Minibinder edits against methionine sulfoxide reductase MsrB

Target, peptide methionine sulfoxide reductase MsrB: MSNEPDFWRENLTEEQYRVCRLGGTEAPWSGALNDEKRPGRFDCVCCGQPLFVSDSKFDSGSGWPSFFRPVDDQAVIERRDTSHGMIRTEVLCSGCQAHLGHVFEDGPDPTGLRYCINSICLAFHPDEEQPAT

Starting binder, a helical design of 75 residues: SPEALLDFLRDKGYISEEQYRAIMELLKDPKKYEYFKKLVESGKASALNDLAGFVGMSFDEMVKYYFEFKAYLAQ

Backbone model:
Amino acid sequence: MSNEPDFWRENLTEEQYRVCRLGGTEAPWSGALNDEKRPGRFDCVCCGQPLFVSDSKFDSGSGWPSFFRPVDDQAVIERRDTSHGMIRTEVLCSGCQAHLGHVFEDGPDPTGLRYCINSICLAFHPDEEQPAT
Amino acid sequence: SPEALLDFLRDKGYISEEQYRAIMELLKDPKKYEYFKKLVESGKASALNDLAGFVGMSFDEMVKYYFEFKAYLAQ
Repeated sequence: MSNEPDFWRENLTEEQYRVCRLGGTEAPWSGALNDEKRPGRFDCVCCGQPLFVSDSKFDSGSGWPSFFRPVDDQAVIERRDTSHGMIRTEVLCSGCQAHLGHVFEDGPDPTGLRYCINSICLAFHPDEEQPAT
Repeated sequence: SPEALLDFLRDKGYISEEQYRAIMELLKDPKKYEYFKKLVESGKASALNDLAGFVGMSFDEMVKYYFEFKAYLAQ
């Protein structure tokens, strides 16, 4: 996976680059995947690595996609930072270190965790569609 | 109140009038208003993280200004 700035600028939109590579945060309720409820898989928009699945997605009301766990133990890197005595845990793609968002302990069972993820960092691949009748 | 925090941030010049109006428009939705209200009332790292995103400022700034706001209210 290339880490060169020119590669990412050429292959990502400006907003994708700002969030995924520079660590920005998308505005709440601006992302297409915030309300995505179909069964499927959420991959890293930068490198394509699987990160989350719909079974772990829940409605947090926050305006960002929320998951109570990643797809597996190795999908993400969790990195702590501290600001003014307050601690956050940053969540990064383990494959390309794209900034995805943060994880908090205010989530639902079974994990108690809320992975608060920027929609623009994810590419959604729905499972096979089933007929309604 | 959610409005009290936003008024404080605008009056102090920490957000622009344009930012203030955009957030107030967003809060016309009752679900978004209730979520924002919970964030303002909480003050935990998870709430300030989300508030920073709503307001469009860094986490460091939001932590600083939020506690300044709480001190202002305690007078």

The site on the target spans strands and loops. The strands supply Ser83, Met86, Ile87, Arg88, His102, Phe104, Arg114 and Cys116, and the loops add Pro28, Trp29, Ser60 through Trp64, His84 and Asp106. Binder helix 3 lies by target Trp29, Gly61 and Ser62, helix 4 reaches both strands and loops, and helix 5 covers the stretch from Ser83 to Arg88.

All structures and binding outcomes here are computational estimates, and none has been measured. Each step is compared with the parent sequence, the best design up to that point.

Step 1 changes binder lysine 44 to glutamine and phenylalanine 59 to leucine, and ranks far worse. In the parent, Lys44 sits in a loop and only grazes target Met86, while Phe59 on helix 5 rests against target Ser83, Met86 and Arg88. The variant cannot be placed reliably on the target. Losing the broad aromatic ring is the likelier cause, though neither edit is tested alone.

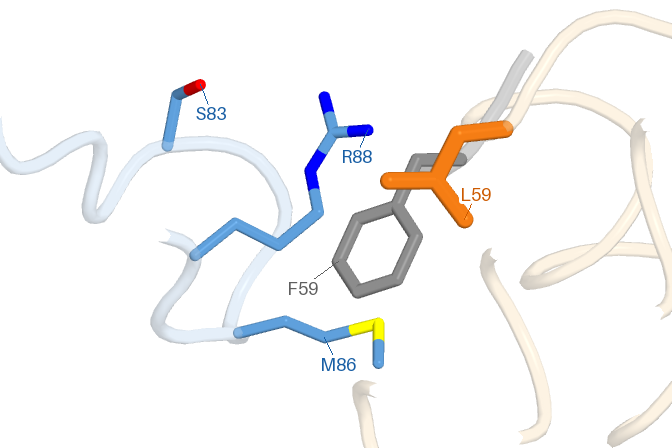
Phenylalanine 59 to leucine, with the old side chain in gray, the new one in orange, and target Ser83, Met86 and Arg88 in blue. In every panel, a dashed line is a polar contact in that particular model; the text goes by what most predictions agree on, which may be fewer bonds.

Step 2 takes tyrosine 35 to glutamate and lysine 44 to isoleucine, and predicted affinity decreases. Tyr35 on helix 3 lies against target Gly61 and Ser62, whereas Glu35 hardly reaches Gly61. Ile44 stays as marginal as the lysine. Binder Lys32, Asn49 and Asp50 also lose their packing against target Trp29, Arg88 and Trp64, respectively. A flat ring probably covers the glycine-rich loop better than a flexible acid does.

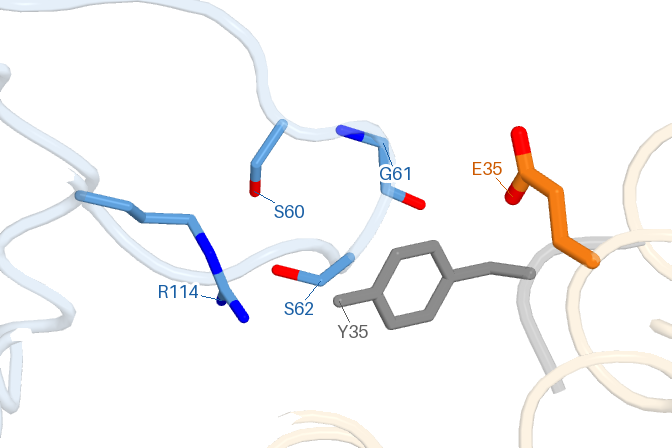
Tyrosine 35 to glutamate, beside target Ser60, Gly61, Ser62 and Arg114.

In step 3, asparagine 49 to aspartate and phenylalanine 59 to leucine give what is expected to be a much weaker binder. Asn49 on helix 4 hydrogen-bonds to target Arg88 and sits against both Arg88 and Phe104. An aspartate could in principle pair with that arginine, but no dependable complex emerges. Leu59 is shared with step 1 and may account for the loss by itself.

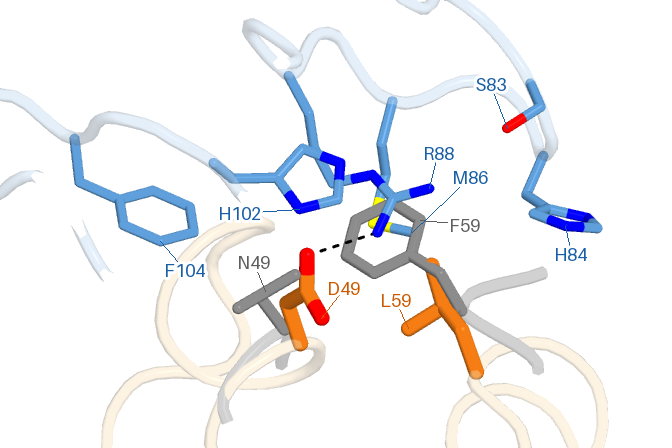
Asparagine 49 to aspartate and phenylalanine 59 to leucine, near target Met86, Arg88 and Phe104.

Step 4 changes serine 46 to tryptophan and phenylalanine 54 to tyrosine, both on helix 4, and ranks better. Trp46 gives up the serine's hydrogen bond to target Asp106 and lies against both Phe104 and Asp106. Tyr54 keeps the ring's contacts with target Pro28, Trp29 and Trp64, adds Ser62, and forms hydrogen bonds to Trp29 and the Ser62 backbone. Either the larger surface at 46 or the new hydroxyl at 54 could explain the gain. Both edits enter the parent sequence.

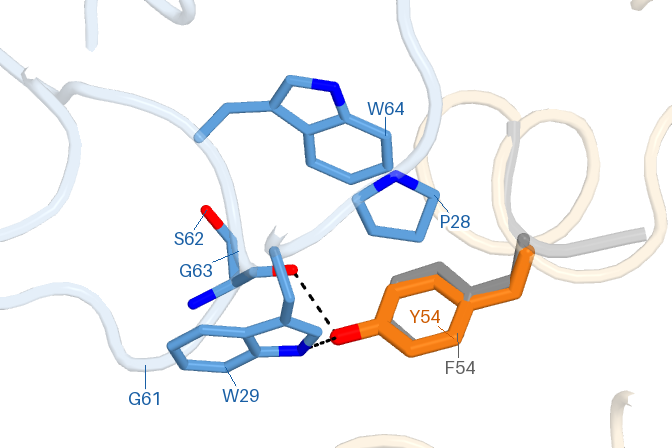
Phenylalanine 54 to tyrosine, among target Pro28, Trp29, Ser62 and Trp64.

Step 5 takes tryptophan 46 to glycine and tyrosine 54 to phenylalanine, and ranks worse than the new parent. Gly46 has only faint contact with target Phe104, Asp106 and Arg114. Phe54 still meets target Pro28 and Ser62 but loses the hydrogen bonds and the packing against Trp29 and Trp64. This agrees with step 4 without separating the two positions, and the parent keeps Trp46 and Tyr54.

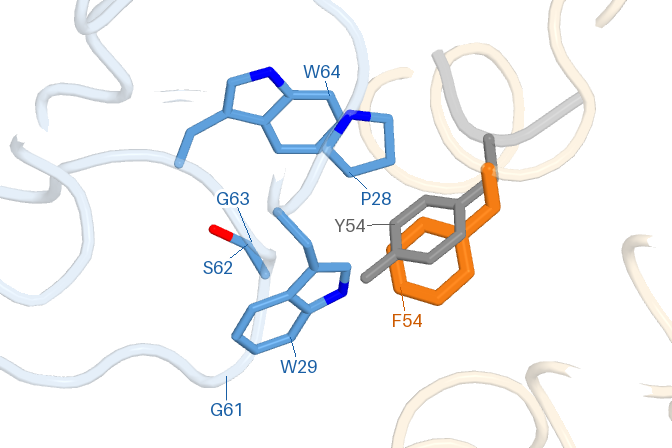
Tyrosine 54 to phenylalanine, with target Pro28, Trp29, Ser62 and Trp64.

With alanine 45 to glutamate and aspartate 50 to leucine in step 6, predicted affinity decreases sharply. Both sit on helix 4, where Ala45 merely brushes target Met86, Ile87 and Phe104, while Asp50 lies against target Trp64 and forms a salt bridge with Arg114. The variant's placement is uncertain. Leucine cannot replace the charge pair, which plausibly leaves the arginine without a partner.

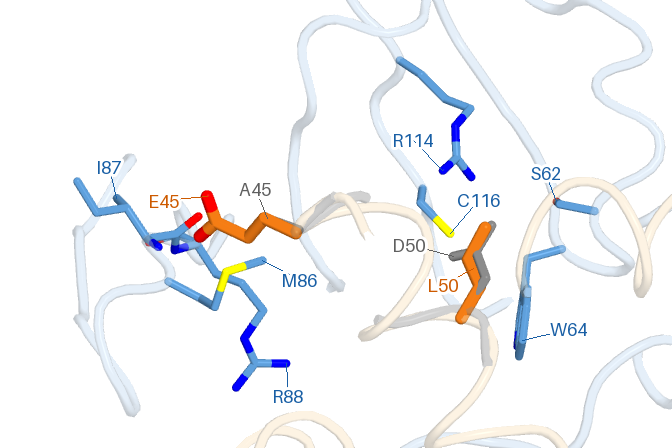
Aspartate 50 to leucine and alanine 45 to glutamate, overlaid on the parent's pose near target Trp64, Met86, Ile87 and Arg114.

Step 7 combines aspartate 50 to tyrosine with phenylalanine 59 to leucine and ranks far worse. It removes both the acid facing target Arg114 and the ring beside target Met86 and Arg88, and yields no trustworthy binding geometry. Either loss might be enough.

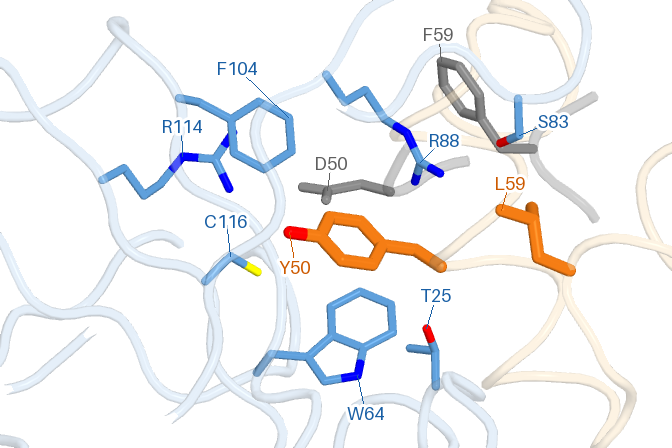
Aspartate 50 to tyrosine and phenylalanine 59 to leucine, with target Trp64, Ser83, Arg88 and Arg114.

The step 8 variant, asparagine 49 to histidine plus tyrosine 54 to phenylalanine, is expected to be a weaker binder. His49 preserves the hydrogen bond to target Arg88 and the packing against Arg88 and Phe104, and also reaches His102. Phe54 stays against target Pro28, Ser62 and Trp64, but loses Trp29 and the bond to the Ser62 backbone. The contacts point to the missing hydroxyl, although a cost from histidine cannot be excluded.

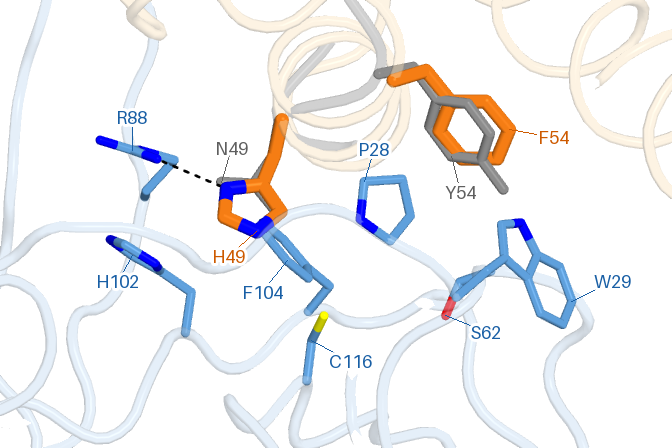
Tyrosine 54 to phenylalanine and asparagine 49 to histidine, near target Trp29, Ser62, Arg88 and His102.

Step 9 changes tyrosine 35 to leucine and phenylalanine 59 to tyrosine, and predicted affinity decreases greatly. The modelled complex is too uncertain to read new contacts from. Leucine removes the ring over target Gly61 and Ser62, and the added hydroxyl at 59 may fit poorly among target Ser83, Met86 and Arg88.

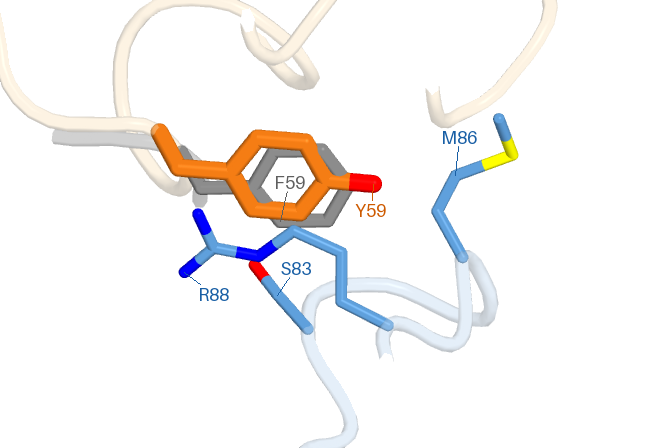
Phenylalanine 59 to tyrosine, beside target Ser83, Met86 and Arg88.

In step 10, tyrosine 35 to histidine with alanine 45 to methionine ranks far worse. No convincing placement is found. The smaller, more polar ring may cover target Gly61 and Ser62 less well, or methionine may fit badly near target Met86 and Ile87, but the parent's contacts do not explain so large a drop.

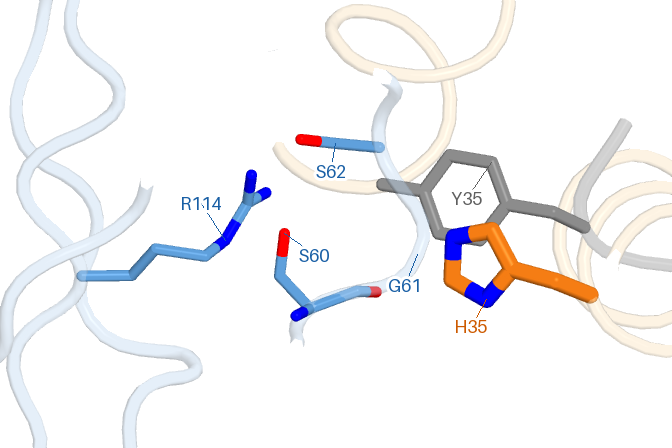
Tyrosine 35 to histidine, with target Ser60, Gly61, Ser62 and Arg114.

Step 11 takes lysine 32 to tryptophan and tyrosine 54 to phenylalanine, and the result is expected to be a far weaker binder. Lys32 on helix 3 leans on target Trp29 in the parent, and the variant has no well-defined binding mode. The drop exceeds those with Phe54 in steps 5 and 8, suggesting that a bulky ring at 32 adds a cost of its own.

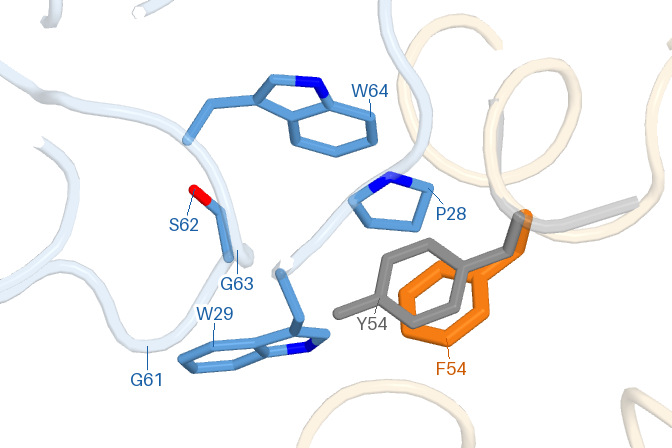
Tyrosine 54 to phenylalanine, overlaid on the parent's pose among target Pro28, Trp29, Ser62 and Trp64.

Step 12, tyrosine 54 to valine and aspartate 60 to proline, ranks worse. Val54 retains target Pro28 and Trp29 but loses Ser62, Trp64 and the hydrogen bonds. On helix 5, Pro60 trades the aspartate's hydrogen bond to target Ser83 for contact with His84, and binder Phe67 comes against target Met86. The new packing apparently does not make up for what is lost.

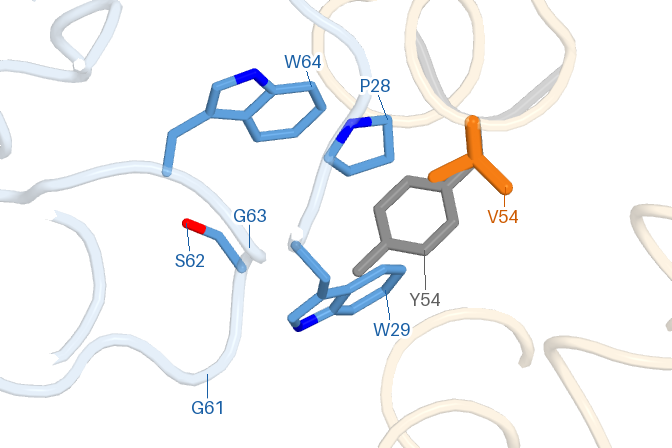
Tyrosine 54 to valine, near target Pro28, Trp29, Ser62 and Trp64.

Step 13 pairs asparagine 49 to glutamine with phenylalanine 59 to histidine, and predicted affinity decreases steeply. Both parent residues touch target Arg88, and the variant cannot be positioned with any certainty. A longer amide may misplace the hydrogen bond, while histidine offers target Met86 a less hydrophobic face.

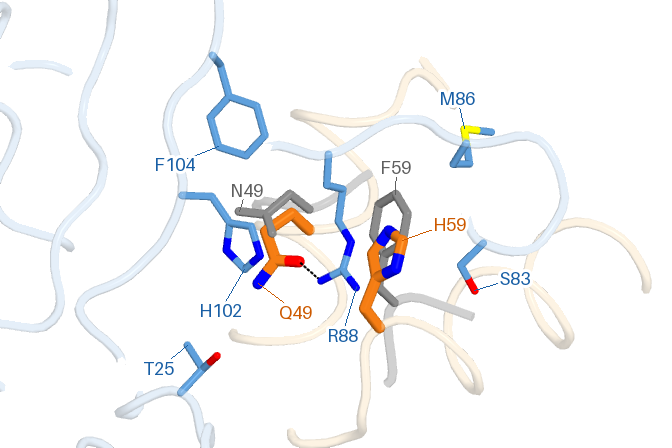
Asparagine 49 to glutamine and phenylalanine 59 to histidine, with target Ser83, Met86, Arg88 and Phe104.

In step 14, lysine 32 to arginine with aspartate 50 to serine ranks far worse. Arg32 meets target Trp29 as the lysine does. Ser50, however, loses the salt bridge to target Arg114 and scarcely reaches Trp64. Together with steps 6 and 7, this suggests that the acid at 50 matters, since aliphatic, aromatic and small polar replacements all accompany large losses.

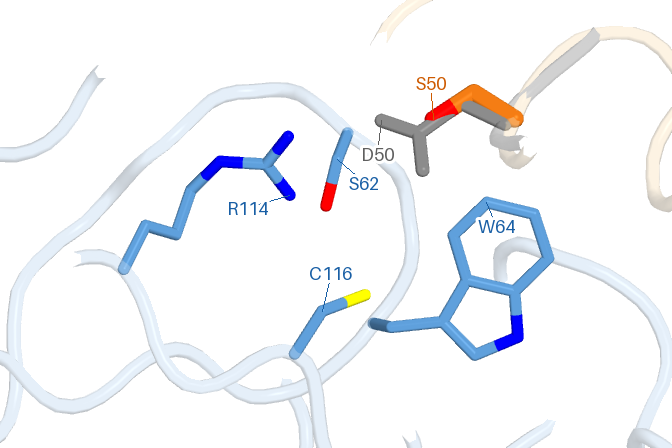
Aspartate 50 to serine, beside target Ser62, Trp64, Arg114 and Cys116.

Step 15 changes tryptophan 46 to leucine and valine 63 to asparagine, and the variant is expected to bind much more weakly. Leu46 still contacts target Phe104 and Asp106, though with a smaller side chain. On helix 5, Asn63 gains a hydrogen bond to the backbone of target Ser83 but gives up the valine's packing against His84 and Met86. Reduced nonpolar contact at either position could be responsible.

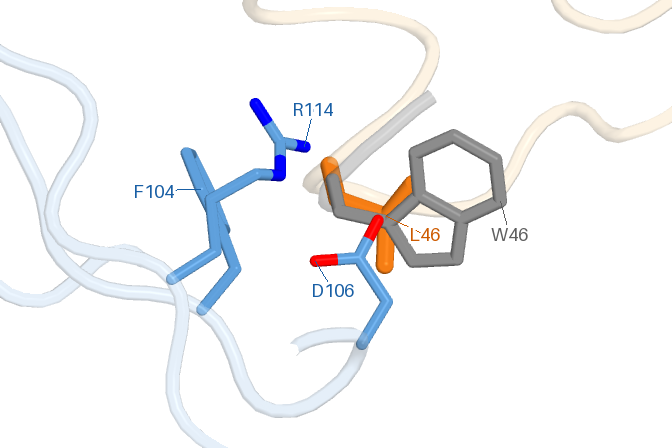
Tryptophan 46 to leucine, with target Phe104, Asp106 and Arg114.

With alanine 45 to glutamate and lysine 64 to leucine in step 16, predicted affinity increases. Glu45 settles against target Met86 and Ile87, which alanine only skims, probably by way of its longer carbon chain. Lys64 on helix 5 has no persistent target contact, whereas Leu64 rests on target His84. Both edits extend packing along the same stretch, so neither takes sole credit, and both are carried forward. Glu45 being tolerated here also implicates Leu50 in step 6.

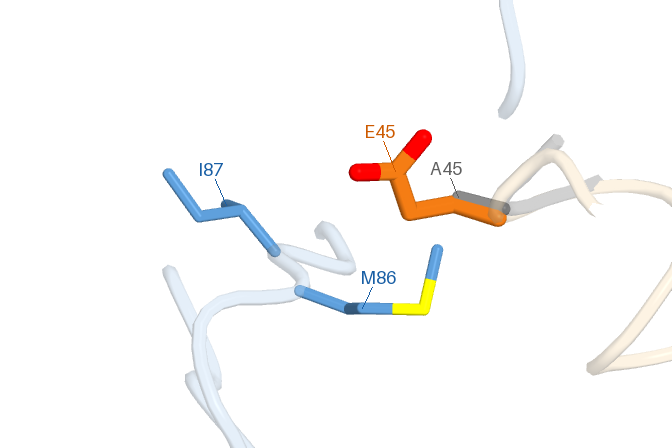
Alanine 45 to glutamate, beside target Met86 and Ile87.

The best design overall is that of step 16, carrying Glu45, Trp46, Tyr54 and Leu64. It ranks far better than the start, and its interface is predicted with confidence.

Final binder: SPEALLDFLRDKGYISEEQYRAIMELLKDPKKYEYFKKLVESGKEWALNDLAGYVGMSFDEMVLYYFEFKAYLAQ

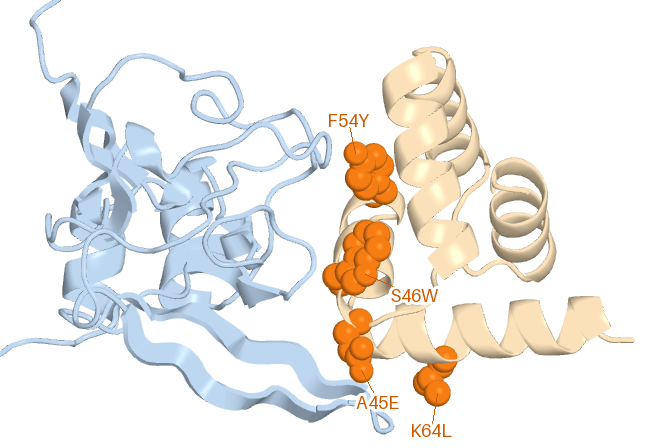
The whole final complex, with the target in pale blue, the binder in pale orange and side chains that differ from the start as orange spheres.

On binder helix 4, the predictions favor aspartate at 50 to pair with target Arg114, and tyrosine at 54, whose ring meets target Pro28, Trp29 and Trp64 while it hydrogen-bonds to Trp29 and the Ser62 backbone. They also favor a large aromatic at 46 over target Phe104 and Asp106, and the short amide of Asn49 at target Arg88. On either side, they favor Tyr35 against the target's glycine-rich loop and Phe59 against target Met86 and Arg88. Around target His84 to Ile87, the preferred design offers nonpolar side chains at 63 and 64 and the longer reach of glutamate at 45.

The predictions argue against removing the charge at 50 or the hydroxyl at 54, replacing Tyr35 or Phe59 even with another ring, shrinking Trp46, making 63 polar, or putting tryptophan at 32. Because every step changes two residues, these preferences are inferences, best supported at 35, 50, 54 and 59, where several different replacements point the same way.